Designing a minibinder for a hemerythrin-like domain-containing protein

The target is a hemerythrin-like domain-containing protein, or possibly one domain of it: MDIYSYLGKEHSRLTGLLNALPEAATLDKRWQAFDMLKAELEAHFESKARTFYAALSGAVPELPDQDVAMMLHVLSRMDMDDLGWADKFAELRETVIGHFYSEESAVFDLARQQIDPQQAHHLMLEMEVMKQGLLGGDLLVMAPSDTENAVQ

The starting minibinder is: DDSDERLLRALQRQYRALERREAEAEDEGGDPEEIAEIEEMLPVMKKVIERVEEHMRRQRRRRRRRRRR

This is the structural model for those sequences.
């Protein structure tokens, strides 16, 4: 597995969390989902910035990590039943999903021109390590092979 | 805030956990594929730890330069 396959899986997982949040049955469950989503998005964007994007040079499209962090901060400070909360969350969702789409369509091609397959594998491992460190996770549980085997 | 310091502590803790898991797997006659995965991950962990430490050193240098101006 390499950084591109890893990011594709990450984007699918995070898109699922973004889409599921408005469907939470209670306000308390929605806050729990938002707290998890905020931590996951912050770890994803920070680890990606410091590994994948740090390995790239030239005219690299800008990673919206600071914009996403600010949107998450604002949402975390608003009451969820505030009239503007849903609109602000939709803005976050569109920003994140739009970024995933443009990254897969443009940044991956640029990266493949600069990063050989062995580096692409190592960047995946570096990003996962940093992401789990930011989340405080257990790397043994989050290893891609172990997770797939446990499900099967 | 001290977010990089928390990250560094988390990474160091995870590094030690991987070392313990490798030793347990070797003692138990564990899955060679699992052992190989851990052995690949340990140097990756060291590299990530080094990157975090360098980033922290850069941030401290930038803060000192701003104070002197």
């Amino acid at each position: 597995m390499d950084i591109y396959s890893y990011l594709g899986k990450e984007h699918s997982r995070l898109t699922g969390l973004l889409n599921a949040l408005p469907e939470a049955a209670t306000l308390d469950k929605r806050w729990q989902a938002f707290d998890m989503l905020k931590a996951e998005l912050e770890a994803h964007f920070e680890s990606k910035a410091r590994t994948f994007y740090a390995a790239l040079s030239g005219a690299v499209p800008e990673l919206p990590d600071q914009d996403v962090a600010m949107m998450l901060h604002v949402l975390s400070r608003m009451d969820m039943d505030d009239l503007g909360w849903a609109d602000k969350f939709a803005e976050l969702r569109e920003t994140v999903i739009g970024h995933f789409y443009s990254e897969e369509s443009a940044v991956f091609d640029l990266a493949r021109q600069q990063i050989d397959p062995q580096q692409a594998h190592h960047l995946m491992l570096e990003m996962e390590v940093m992401k789990q460190g930011l989340l405080g996770g257990d790397l043994l549980v989050m290893a891609p092979s172990d997770t797939e085997n446990a499900v099967q | 805030d001290d977010s990089d310091e928390r990250l560094l502590r988390a990474l160091q803790r995870q590094y030690r956990a991987l070392e313990r898991r490798e030793a347990e797997a070797e003692d138990e006659g564990g899955d060679p594929e699992e052992i190989a995965e851990i052995e690949e991950m340990l140097p990756v962990m060291k590299k990530v730890i080094e990157r975090v430490e360098e980033h922290m050193r850069r941030q401290r240098r930038r803060r000192r330069r701003r104070r002197r101006r």

Every structure and binding outcome here is a prediction, with no measured affinity behind it.

The starting binder is our template, meaning the best design so far, and we begin with D4→S and E40→D. Predicted binding is much weaker. Binder D4 had a salt bridge with target R50, while binder E40 hydrogen-bonded to target H121 and lay against L125. The variant has no reliable placement, and we cannot separate the two mutations.

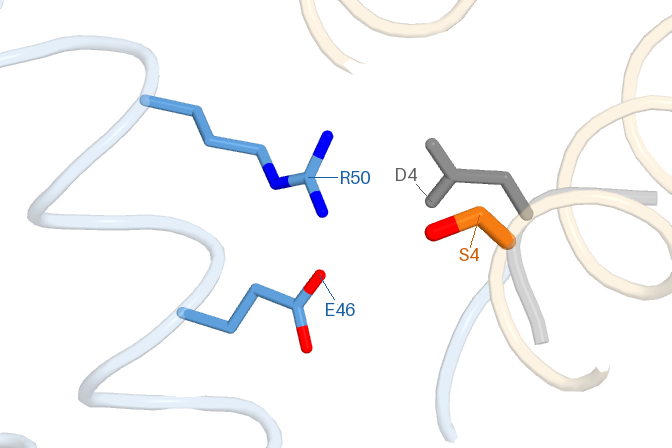
D4→S near target E46 and R50, with the old side chain gray, the new one orange and target residues blue. Throughout, dashed lines are the polar contacts of just the one model drawn; the description keeps to bonds found in a majority of the models.

Next comes V52→A, a far poorer predicted binder. The valine only grazed target R50 and M130, and alanine makes no lasting contact. So small a change at the interface does not explain so large an effect.

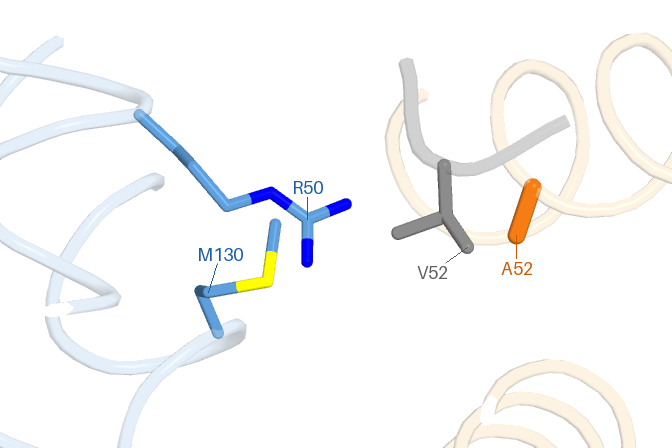
V52→A near target R50 and M130.

Pairing E40→N with H55→Y is predicted to diminish binding. Tyrosine settles against target R50, which histidine only brushed, but the short asparagine loses the contacts with target H121 and L125. Those losses may outweigh the gain, though neither mutation is tested alone.

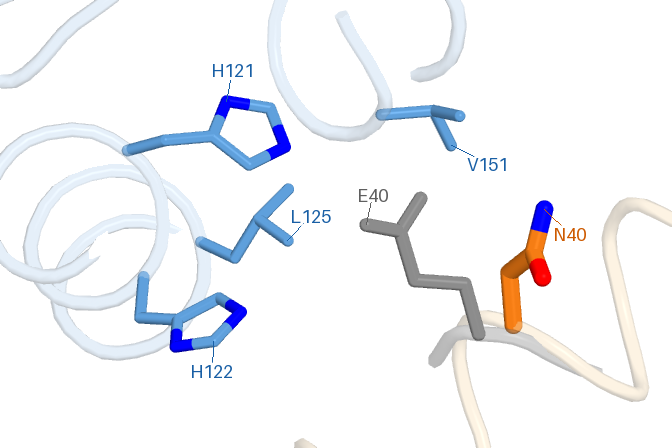
E40→N near target H121, H122 and L125.

With L7→N, predicted binding is far weaker. The leucine, on the binder's first helix, rested against target G133 and L134, and the variant cannot be placed with confidence. A polar amide probably suits this nonpolar patch badly.

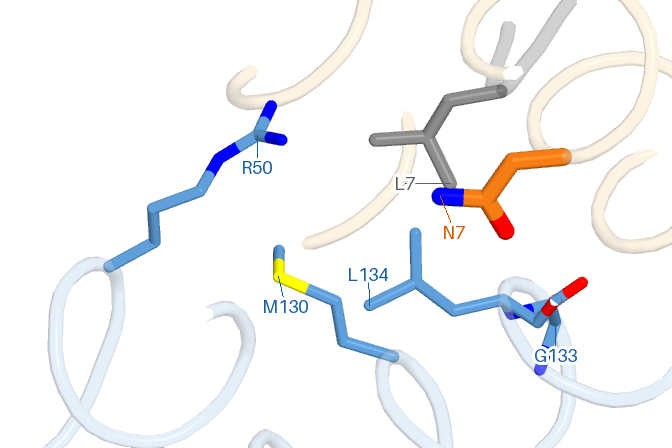
L7→N near target M130, G133 and L134.

R51→I, on the second helix, leaves predicted binding about the same. The salt bridge with target E126 gives way to packing against target R50 and M130, while binder A10, L11 and M41 lose contacts. The bridge seems replaceable by nonpolar contact.

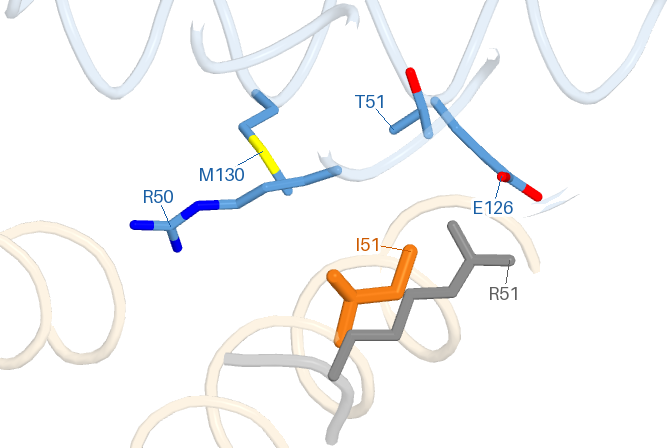
R51→I near target R50, E126 and M130.

The V48→K design is predicted to bind much more weakly. The valine nestled among target E126, V129 and M130, and with lysine no dependable pose emerges. Even with an acidic neighbor, this site probably lacks room for a long, charged side chain.

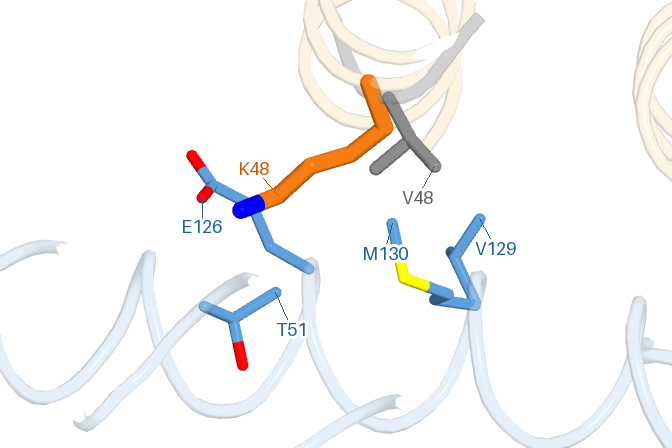
V48→K, laid onto the earlier pose, near target E126, V129 and M130.

At the same position, V48→L gives a poorer predicted binder. Leucine keeps target E126 and V129 but loses M130, the pose shifts, and binder L18 leaves target L140. Since leucine is also nonpolar, size and shape appear to matter here as well.

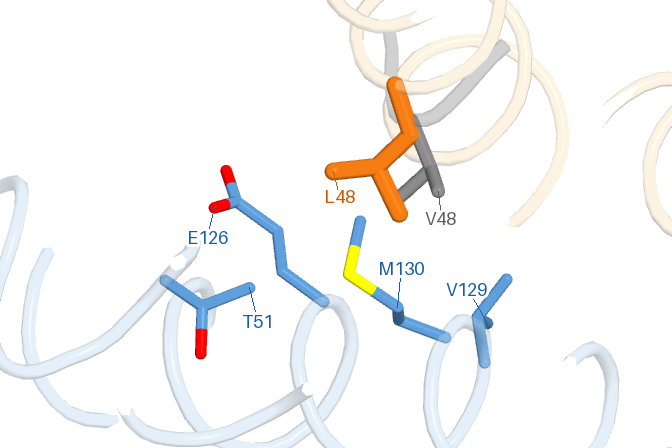
V48→L near target E126, V129 and M130.

Combining L7→K and E37→D is predicted to diminish binding sharply. There is no trustworthy pose to inspect. Binder E37 had no lasting contact, so suspicion falls on trading the leucine beside target G133 and L134 for a charge.

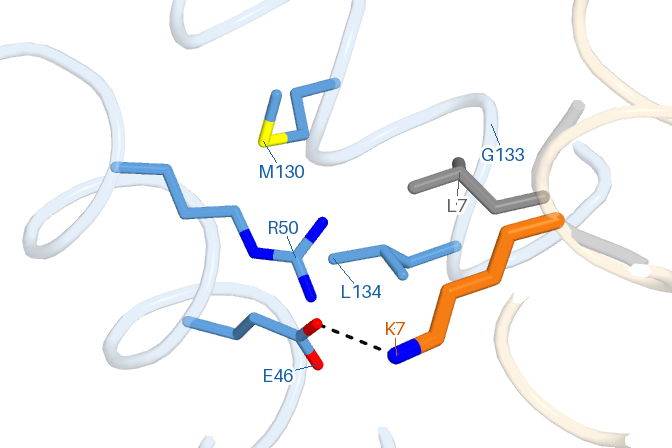
L7→K near target M130, G133 and L134.

On its own, E37→D leaves predicted binding essentially unchanged. Neither acid engages the target steadily, although binder A10 and M41 lose contacts. This points to L7→K as the cause of the previous drop.

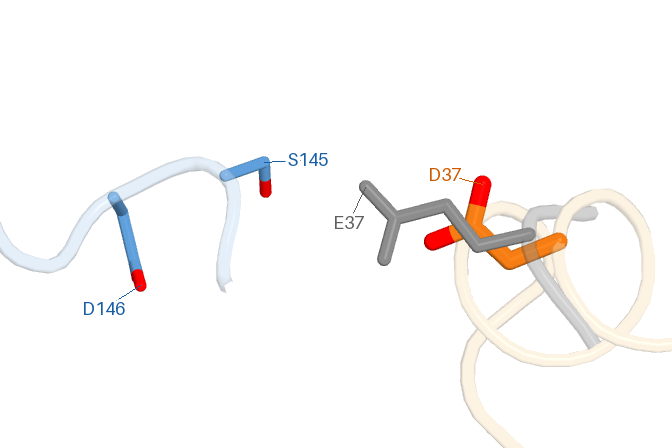
E37→D near target S145 and D146.

For E40→I, predicted binding is weaker. Isoleucine cannot hydrogen-bond to target H121 and only skims L125, and binder A10, L11 and M41 lose contacts too. Glutamate's reach and polar tip seem useful in this template.

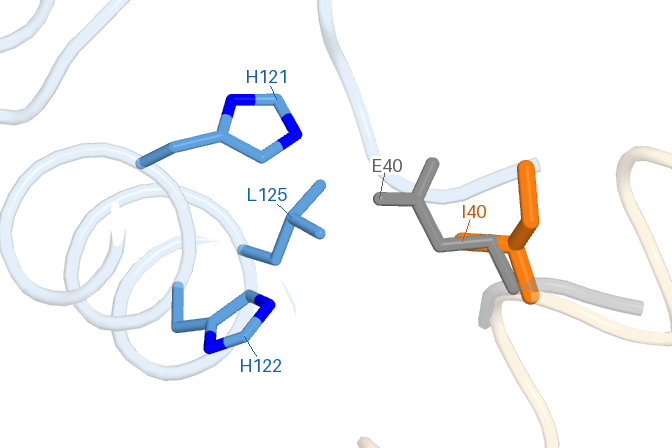
E40→I near target H121, H122 and L125.

Now D4→W joins E40→D, and predicted binding holds roughly level. Binder D4 bridged to target R50 but sat near the like charge of E46. Tryptophan lies against both, plus target M130 and L134. The pose shifts, D40 makes no stable contact, and binder Q14 loses its hydrogen bond to target G137. The broad ring may compensate, so E40 is apparently not indispensable.

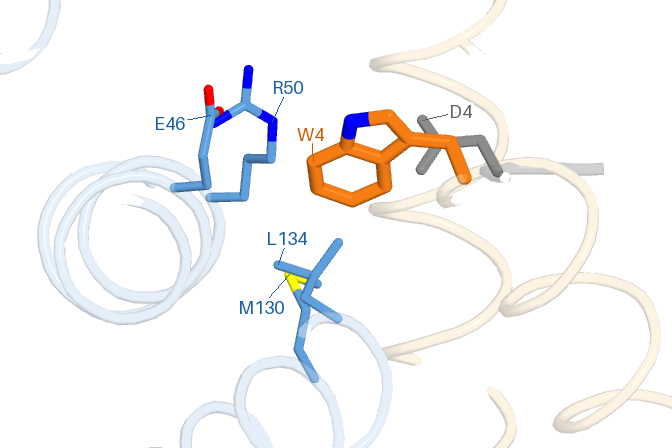
D4→W near target E46, R50, M130 and L134, with the old binder laid onto the new pose.

R51→Y together with V52→D makes a much poorer predicted binder. The arginine that bridged to target E126 is gone, and no convincing pose is found. Position 51 tolerated isoleucine while position 52 suffered with alanine, so aspartate is the likelier cause, though tyrosine may contribute.

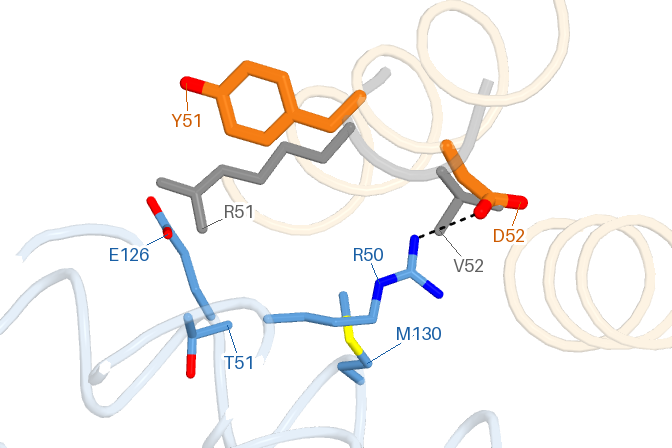
R51→Y and V52→D near target R50, T51, E126 and M130.

E37→Q with K47→P makes little difference to predicted binding. Glutamine brushes target M142, and proline gives up the lysine's salt bridge with target E126. Proline usually strains a helix, and the contacts do not tell us why it is tolerated here.

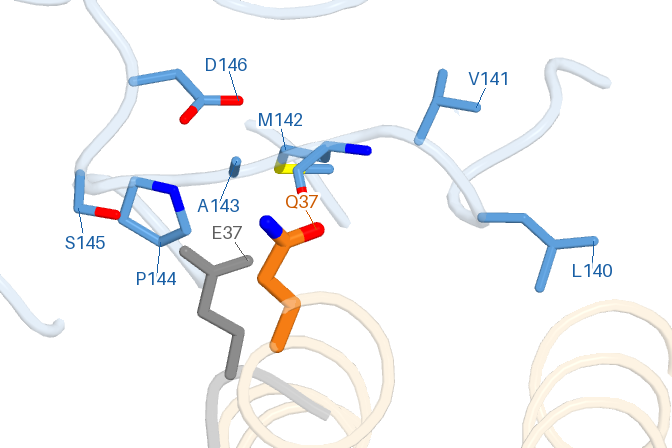
E37→Q near target V141, M142 and A143.

M45→Q is predicted to boost binding. Methionine on the second helix touched target V129 and L139, and glutamine keeps only V129. Elsewhere, binder R13 gains a salt bridge with target D138, while binder L18 and M41 lose contacts. The benefit may therefore be indirect, through a different fit against the target's loop. This design becomes the template.

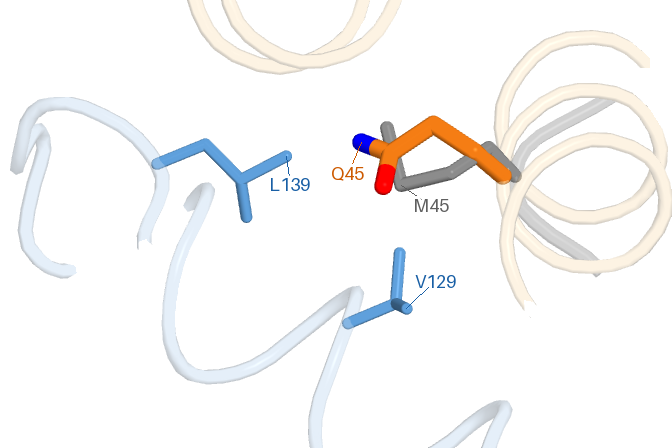
M45→Q near target V129 and L139.

Adding Q14→V leaves predicted binding much as it was. The glutamine hydrogen-bonded to the backbone of target Q132 and G137, whereas valine just grazes G137 and L139. Exposed hydrogen bonds compete with water, which may be why these count for little. We keep Q14.

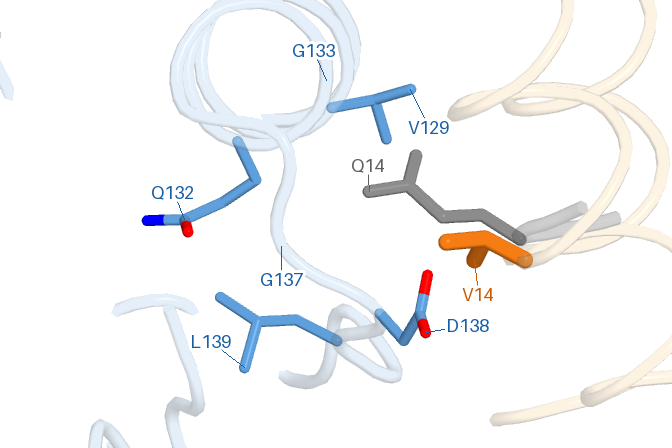
Q14→V near target Q132, G137 and L139.

With L11→A and R13→P, the design is predicted to bind far more weakly. Alanine loses the leucine's contact with target V129 and only brushes L139. Proline removes the bridge to target D138 and may distort the first helix. Either mutation could be responsible.

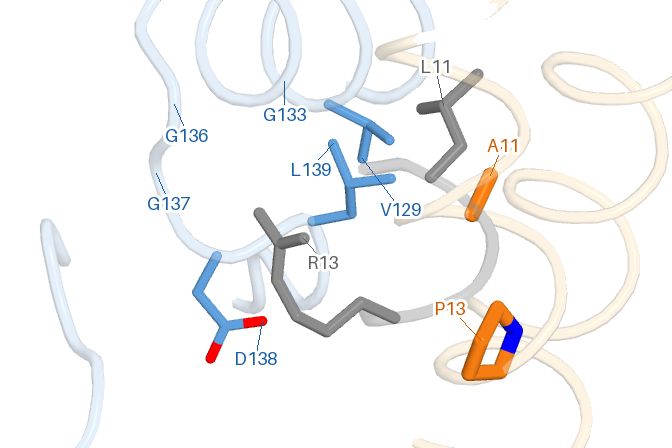
L11→A and R13→P near target V129, D138 and L139.

Predicted binding is weaker for E37→D with I38→K. Neither position contacts the target steadily before or after, but binder R13 loses its bridge to target D138. E37→D was neutral in the earlier template, so lysine is the likelier cause, perhaps acting indirectly.

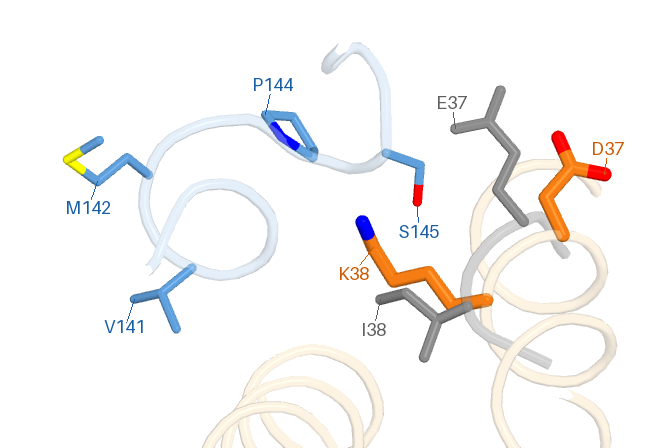
E37→D and I38→K near target V141, M142 and P144.

R21→A with R51→M yields a better predicted binder. Binder R21 had no lasting contact in this template, but alanine sits against target L140, and binder L18 regains that contact. Methionine trades the E126 bridge for light contact with target R50, T51, E126 and M130, and binder H55 settles against target R50. Closer nonpolar packing may explain the gain, though neither mutation can take the credit alone. Both enter the template.

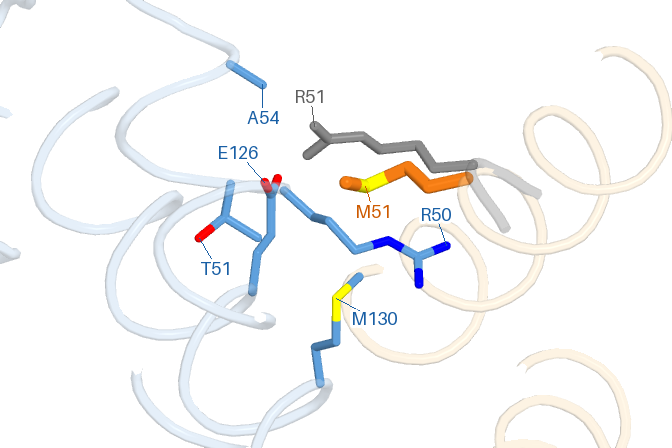
R51→M near target R50, T51, E126 and M130.

I38→M with R58→M is predicted to diminish binding greatly. In this template, binder I38 rests against target M142, a contact methionine does not keep. Binder Q14, L18 and M41 also lose contacts with the target's loop. Position 58 has no steady contact either way, so position 38 is the more plausible cause, though it is not isolated.

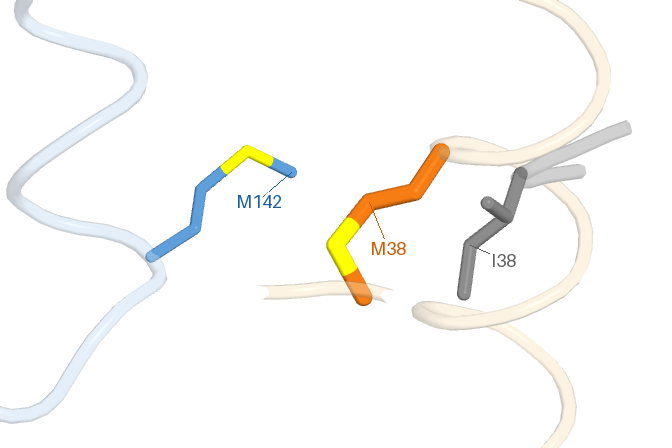
I38→M near target M142.

The best design overall carries R21→A, M45→Q and R51→M, and is predicted to bind far more tightly than the starting binder: DDSDERLLRALQRQYRALERAEAEAEDEGGDPEEIAEIEEMLPVQKKVIEMVEEHMRRQRRRRRRRRRR

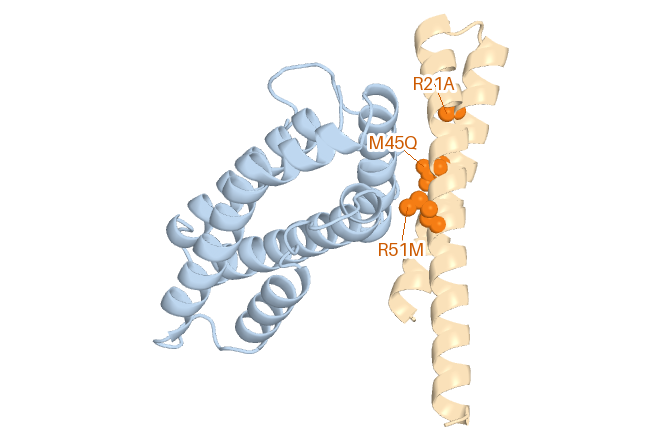
The final complex, with the target pale blue, the binder pale orange and side chains that differ from the start as orange spheres.

So what does this target want? The predictions favor nonpolar side chains fitted to the target helix around V129, M130, G133 and L134. That means leucine at binder position 7, compact valine at 48, and probably leucine at 11. They also favor valine at 52, for reasons the contacts leave open, and glutamate at 40, reaching target H121.

Along the target's loop, the favored design sets L18 and A21 against target L140, I38 against target M142, and R13 opposite target D138. Glutamine is preferred to methionine at 45. Position 51 can do without its salt bridge, and positions 14, 37 and 47 tolerate the changes tried.

The predictions argue against polar or charged residues at 7, larger residues at 48, and alanine at 52. Less certainly, since these came paired with other mutations, they argue against aspartate at 52, proline at 13 and replacing I38.